Mutating a nanobody against a DUF6291 protein

The target is a DUF6291 domain-containing protein from an uncultured Flavonifractor species, or possibly one domain of it: MSREKRPAYFRFFLEACDLISILDVESAGRVIQAVSAYFSDNIEPRDLSKNERTVFNRLGRDVDKSFSDYEAAVTYGKQGADKRHGGRKS

The starting binder is a nanobody: QVQLVESGGGLVQPRGSLRLSCAASGFVGDLYLVSWYRQAPGKEREMVSTIALELGLTNYSDSVKGRFTISRDNAKNTVYLHMNSLKPEDTAVYYCNAKTLSEEPWGQGTQVTVSS

This is the structural model for those sequences.
Amino acid sequence: MSREKRPAYFRFFLEACDLISILDVESAGRVIQAVSAYFSDNIEPRDLSKNERTVFNRLGRDVDKSFSDYEAAVTYGKQGADKRHGGRKS
Amino acid sequence: QVQLVESGGGLVQPRGSLRLSCAASGFVGDLYLVSWYRQAPGKEREMVSTIALELGLTNYSDSVKGRFTISRDNAKNTVYLHMNSLKPEDTAVYYCNAKTLSEEPWGQGTQVTVSS
Repeated sequence: MSREKRPAYFRFFLEACDLISILDVESAGRVIQAVSAYFSDNIEPRDLSKNERTVFNRLGRDVDKSFSDYEAAVTYGKQGADKRHGGRKS
Repeated sequence: QVQLVESGGGLVQPRGSLRLSCAASGFVGDLYLVSWYRQAPGKEREMVSTIALELGLTNYSDSVKGRFTISRDNAKNTVYLHMNSLKPEDTAVYYCNAKTLSEEPWGQGTQVTVSS
């Protein structure tokens, strides 16, 4: 994916902080690296334990949300620009 | 907004069992984490067990692992702490804590006393 036509960030909510804290340090590290690779490169992790996979899947929803929010913002901004531009010419 | 009420504490003999309940009421829709803590006289409050409600992920302190089990009944908005093989060292006030998106309520506590 091109770096300029995608979200530059995703949100890391308080719930995510609490969920990561349930895991031990090594598991938390693996999950964070997996989430980063998923967000950055769309890589599906292959080597997570059951508990690590559970937390990864939950955080993955926040990553997916960042992509859908980006698409919505692009559409809204384009609609708003078209409306404002047309109205002001008239 | 969310209220927590603990119950099930009492006096029990060593190697006995108790079940604590943490009943949640009020605006419970975004409740995602419930924990049991305990505090013995003169000691710091310590985590005993935690459950992530939707995910079912659980954790236990080393001092209770293998003896205590945390579980939930979503139909009643209740989390349980099943305590087995109780020891005098488990004597404490047990507190329920919950986390929502906006608040972190605590219960009033329930006394557990394991006689020596």

The target's site comprises Glu15, Asp18, Leu19, Ile22, Asn51, Thr54, Val55 and Arg58 in helices, plus Leu23 and Asp24 in a loop. Numbering is sequential along each chain and follows no antibody scheme. All structures and outcomes here come from computation, not experiment. Each mutant is compared with the parent, meaning the best design so far.

The binder's Leu55, in CDR2, packs against target Leu19, Thr54 and Arg58. What happens on changing Leu55 to Phe? The mutant ranks worse and has no dependable pose. A rigid ring may fit this spot less well than leucine does.

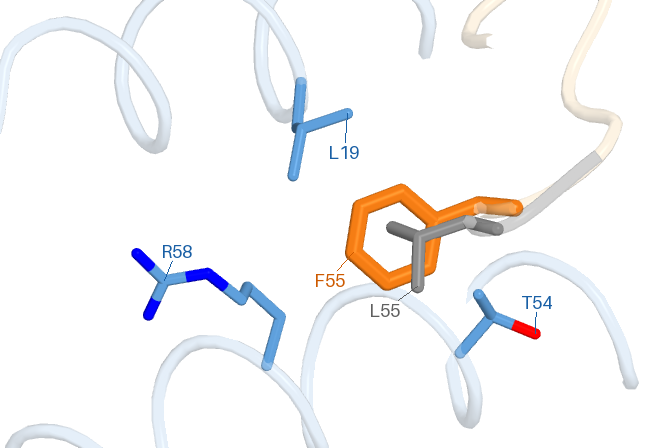
Leu55 to Phe beside target Leu19, Thr54 and Arg58, with the old side chain gray, the new one orange and target residues blue. These views use one predicted model apiece and draw its polar contacts as dashes; the description keeps to bonds found in a majority of the models.

Binder Tyr32, in CDR1, lies against target Glu15 and Asp18 and hydrogen bonds to the latter, while Thr58 in CDR2 grazes target Ile22. How does Tyr32 to Asn with Thr58 to Trp fare? The modelled interaction gets weaker, and the placement is uncertain. Losing tyrosine's reach or adding tryptophan's bulk could be responsible.

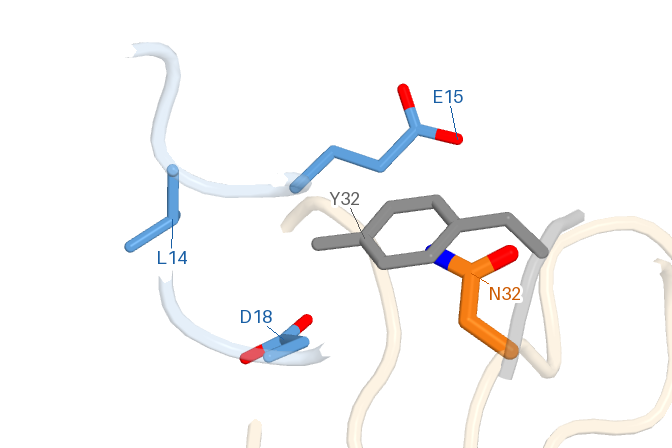
Tyr32 to Asn, with target Leu14, Glu15 and Asp18.

The binder's Lys99, in CDR3, forms a salt bridge with target Asp18, which Tyr32 also holds. What about Tyr32 to Phe plus Lys99 to Asn? This pair ranks far worse, with no reliable pose. It removes both the hydroxyl and the positive charge that meet the aspartate, a plausible cause, though their shares cannot be separated.

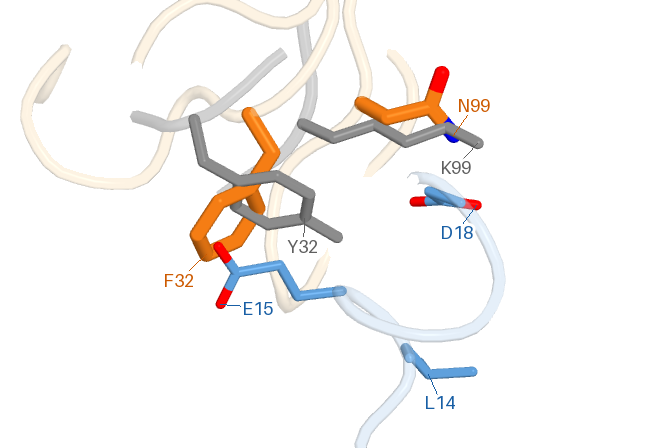
Tyr32 to Phe and Lys99 to Asn, with target Leu14, Glu15 and Asp18.

In CDR2, Leu57 rests on target Ile22 and Asn51, and Asn59 just brushes Ile22. What follows from Leu57 to Arg and Asn59 to Phe? The result ranks worse and cannot be placed with confidence. A long, charged arginine may suit this partly hydrophobic surface poorly, but the phenylalanine could also contribute.

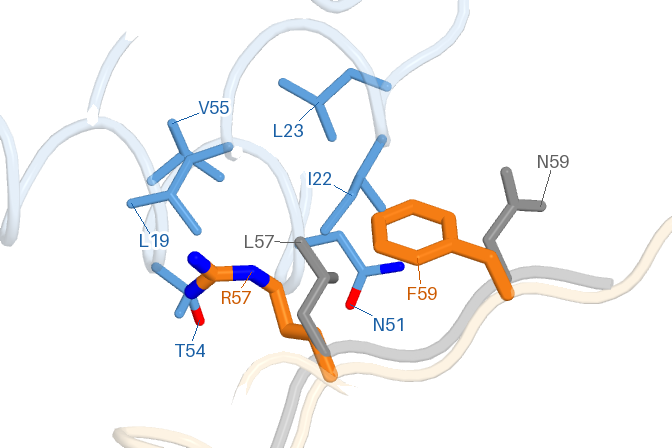
Leu57 to Arg and Asn59 to Phe, overlaid on the parent's pose, with target Leu19, Ile22, Leu23, Asn51, Thr54 and Val55.

Ala52, also in CDR2, makes only faint contact with target Leu19 and Ile22. What does Ala52 to His do? The modelled interaction gets much stronger, and this mutant becomes the parent. Histidine packs against both residues, and binder Leu101 now meets target Glu15. The ring probably fills space that alanine leaves empty.

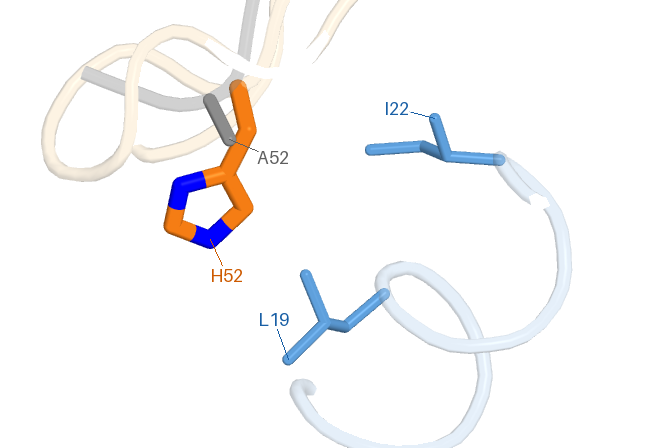
Ala52 to His, with target Leu19 and Ile22.

With Leu101 of CDR3 leaning on target Glu15, how does Leu101 to Arg compare? It ranks about the same, so the parent stays. Arginine forms a salt bridge with Glu15, but the cost of taking charged groups out of water may cancel the gain.

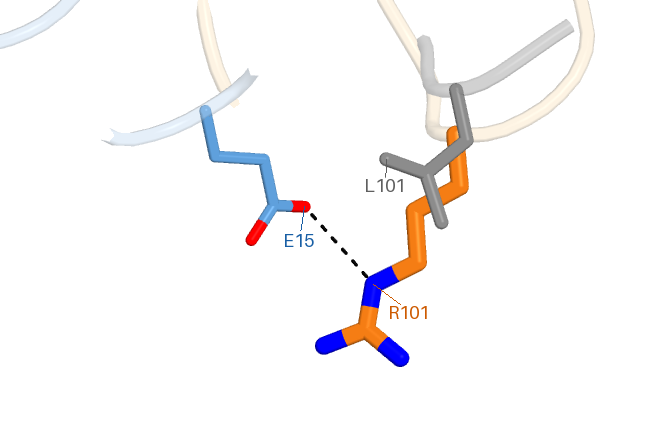
Leu101 to Arg, with target Glu15.

Binder Tyr32 still packs on the target's acidic Glu15 and Asp18, hydrogen bonding to Asp18. What is the effect of Tyr32 to Arg? The mutant ranks worse. Arginine makes a salt bridge with Asp18, but Lys99 stops packing on that residue and Leu101 leaves Glu15. The new side chain seems to unsettle its neighbors.

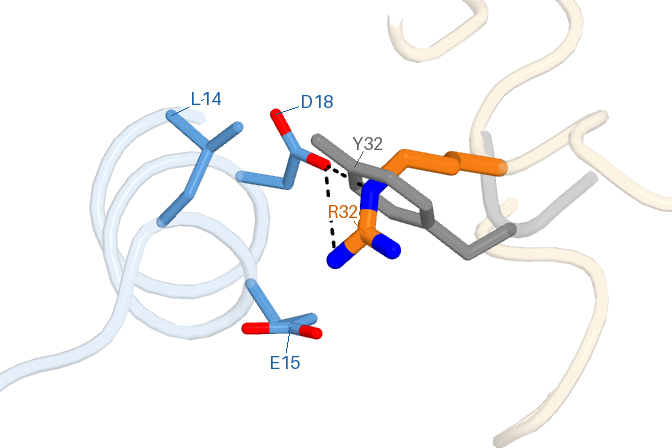
Tyr32 to Arg, with target Leu14, Glu15 and Asp18.

Tyr32 holds target Asp18, and His52 covers target Leu19 and Ile22. Where does Tyr32 to Pro with His52 to Asn land? Far below the parent, and without a trustworthy pose. Proline cannot donate tyrosine's hydrogen bond and asparagine offers less packing surface than histidine, so both parts of the interface may suffer.

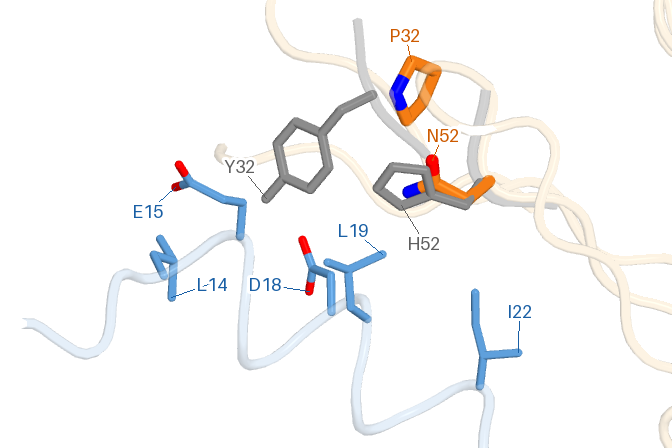
Tyr32 to Pro and His52 to Asn, with target Leu14, Glu15, Asp18, Leu19 and Ile22.

Binder Leu57 now touches target Ile22, Asn51 and Thr54, while Thr58 scarcely reaches Ile22. How do Leu57 to Val and Thr58 to Tyr perform together? They rank better, and both pass into the new parent. Valine adds target Leu19 and Val55 to leucine's contacts, the Tyr58 backbone hydrogen bonds to target Asn51, and Asn59 bonds to target Asp24. Leu55 loses its packing on Thr54, and Lys99 its packing on Asp18. CDR2 appears to settle more closely, though neither mutation can be credited alone.

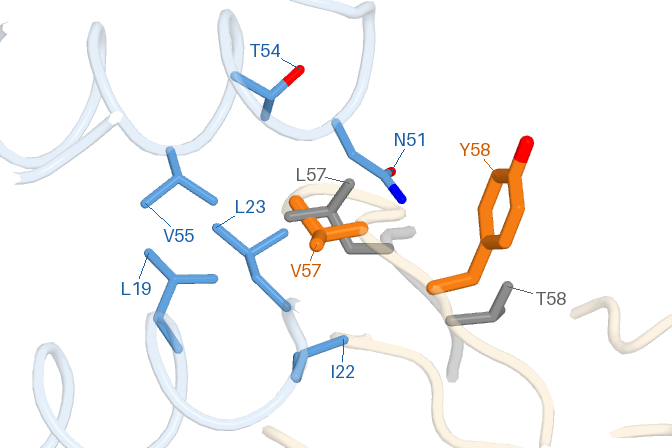
Leu57 to Val and Thr58 to Tyr, with target Leu19, Ile22, Leu23, Asn51, Thr54 and Val55.

The binder's Asn59 packs on target Ile22 and hydrogen bonds to its backbone and to Asp24. What comes of Asn59 to Thr? The modelled interaction weakens. Threonine keeps the packing but makes neither hydrogen bond, presumably because its hydroxyl cannot reach as far as the amide.

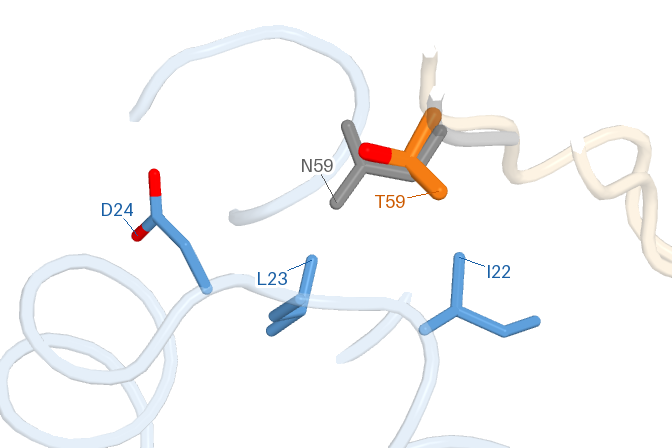
Asn59 to Thr, with target Ile22, Leu23 and Asp24.

In CDR2, Thr50 sits against target Ile22, and Val57 nestles among target Leu19, Ile22, Asn51, Thr54 and Val55. What if the mutations are Thr50 to Asp and Val57 to Ala? The ranking is far worse, and no convincing pose emerges. A charge beside the hydrophobic Ile22 and a gap left by alanine are both likely liabilities.

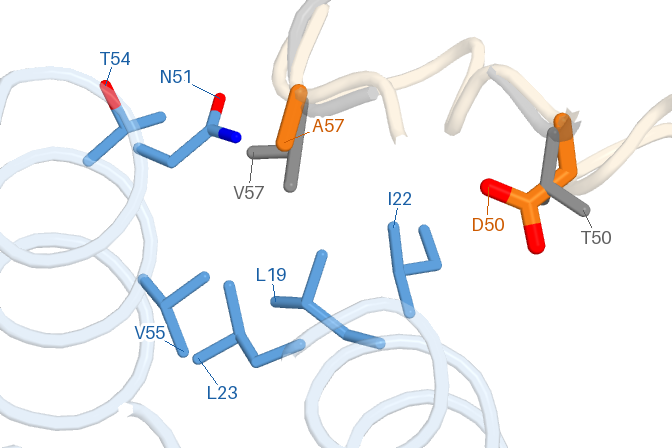
Thr50 to Asp and Val57 to Ala, overlaid on the parent's pose, with target Leu19, Ile22, Leu23, Asn51, Thr54 and Val55.

Binder Tyr58 hydrogen bonds to target Asn51 through its backbone. How does Tyr58 to Pro turn out? The modelled interaction gets much weaker. Proline only skims Ile22 and Asn51, Val57 loses Leu19 and Ile22, and Asn59 loses Asp24, although Leu55 regains Thr54. Proline has no backbone NH and restricts the chain, which probably distorts this stretch of CDR2.

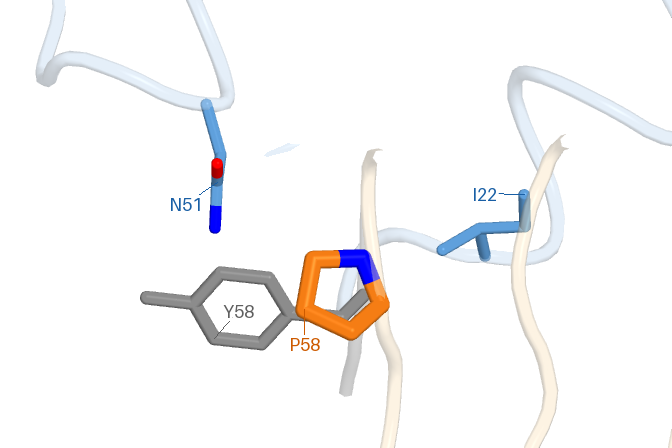
Tyr58 to Pro, with target Ile22 and Asn51.

Val57 packs between the target's Leu19 and Ile22 and its Asn51, Thr54 and Val55. What does Val57 to Thr change? The mutant ranks worse. Threonine keeps Leu19, Ile22 and Asn51 but loses Thr54 and Val55. The two side chains are similar in shape, so trading a methyl for a polar hydroxyl is the likely cost.

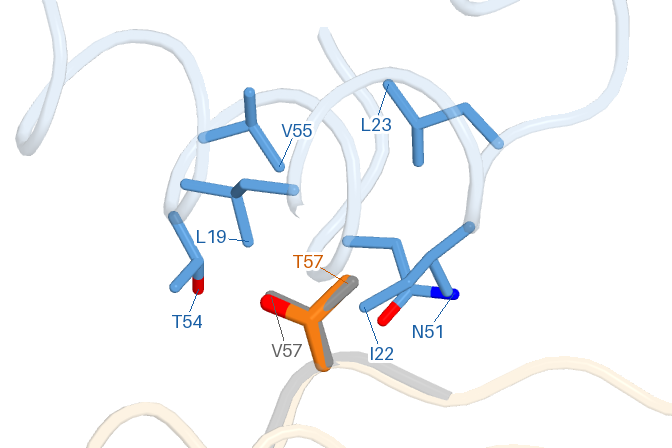
Val57 to Thr, with target Leu19, Ile22, Leu23, Asn51, Thr54 and Val55.

Leu33, in CDR1, lies against target Asp18 and Ile22. How does Leu33 to Ile compare? It ranks better and takes over as the parent. Isoleucine touches the same residues, while packing improves elsewhere: His52 on Ile22, Tyr58 on Asn51 and Lys99 on Asp18. Tyr32 gives up Glu15. The different branching may help the neighbors settle, but the contacts at position 33 do not themselves explain the gain.

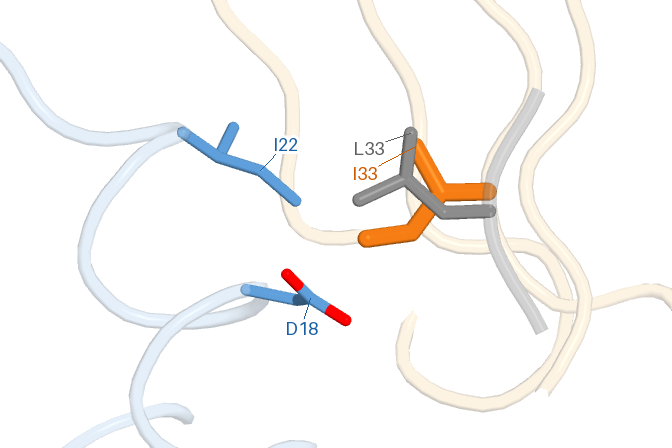
Leu33 to Ile, with target Asp18 and Ile22.

In this parent, Val57 keeps its place among target Leu19, Ile22, Asn51, Thr54 and Val55. What happens with Val57 to Phe? The design ranks far worse. The ring reaches target Leu23 but loses Thr54, and although Tyr32 regains Glu15, His52 and Asn59 stop packing on Ile22 and Tyr58 on Asn51. Its bulk probably pushes the rest of CDR2 away.

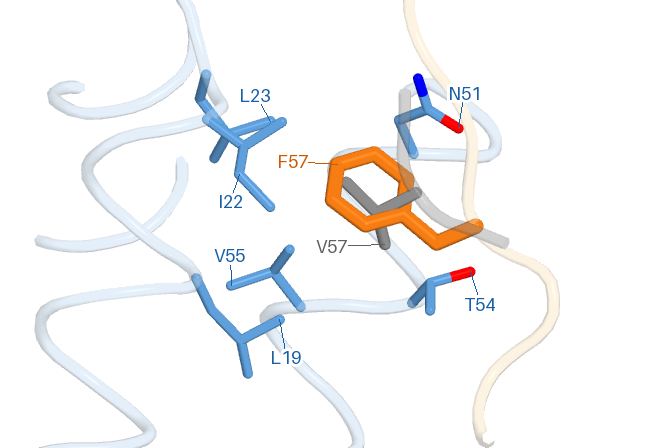
Val57 to Phe, with target Leu19, Ile22, Leu23, Asn51, Thr54 and Val55.

Binder Leu55 rests on target Leu19 and Arg58, and Leu101 on target Glu15. What is the outcome of Leu55 to Asn with Leu101 to Met? A weaker modelled interaction. Asparagine touches Thr54 in place of leucine's partners, and methionine finds no stable contact. Either loss of packing could account for the drop.

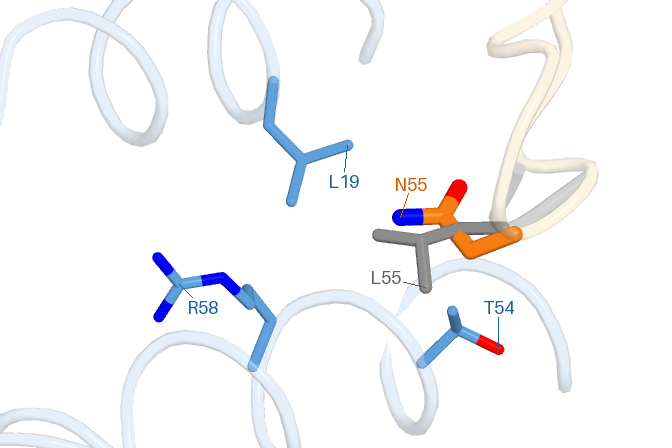
Leu55 to Asn, with target Leu19, Thr54 and Arg58.

Leu55 and Val57 both pack on target Leu19, with Leu55 also reaching Arg58 and Val57 reaching Ile22, Asn51, Thr54 and Val55. How does Leu55 to Phe with Val57 to Ser rank? Far worse, and its pose is unreliable. Phe55 alone lowered the ranking of the starting design, and a small, polar serine probably compounds the problem.

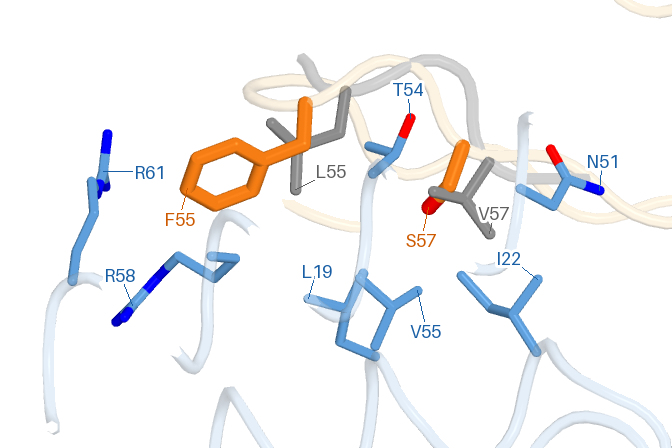
Leu55 to Phe and Val57 to Ser, with target Leu19, Ile22, Asn51, Thr54, Val55, Arg58 and Arg61.

The best design overall carries Leu33 to Ile, Ala52 to His, Leu57 to Val and Thr58 to Tyr. It ranks far better than the start, and its interface is predicted with confidence: QVQLVESGGGLVQPRGSLRLSCAASGFVGDLYIVSWYRQAPGKEREMVSTIHLELGVYNYSDSVKGRFTISRDNAKNTVYLHMNSLKPEDTAVYYCNAKTLSEEPWGQGTQVTVSS

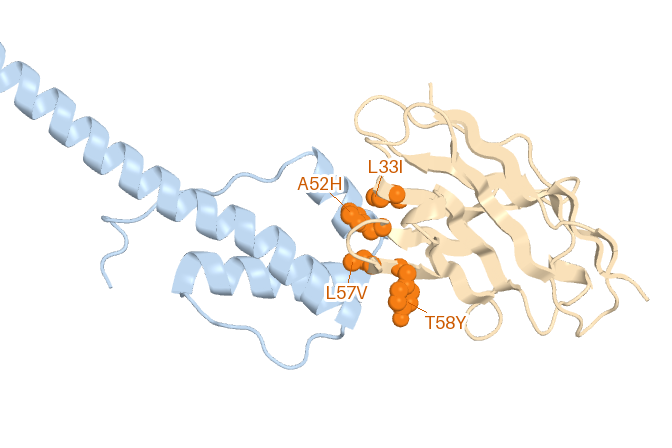
The whole final complex, with the target pale blue, the binder pale orange and the side chains that differ from the start as orange spheres.

So what does this target want? The predictions favor close packing over its Leu19 and Ile22, mostly from CDR2: a histidine ring at binder position 52, leucine at 55 and a compact, hydrophobic valine at 57, supported by Thr50 and by Ile33 from CDR1. Around that core they favor polar partners, with Tyr32 and Lys99 meeting target Asp18, an asparagine at 59 bonding to the Ile22 backbone, and a backbone at 58 able to bond to target Asn51. Position 101 accepts leucine or arginine against target Glu15.

They disfavor phenylalanine at 55 or 57, a polar side chain at 57, proline at 58, threonine at 59 and arginine at 32. In these models, adding a salt bridge brings no advantage, and the gains come with a closer fit.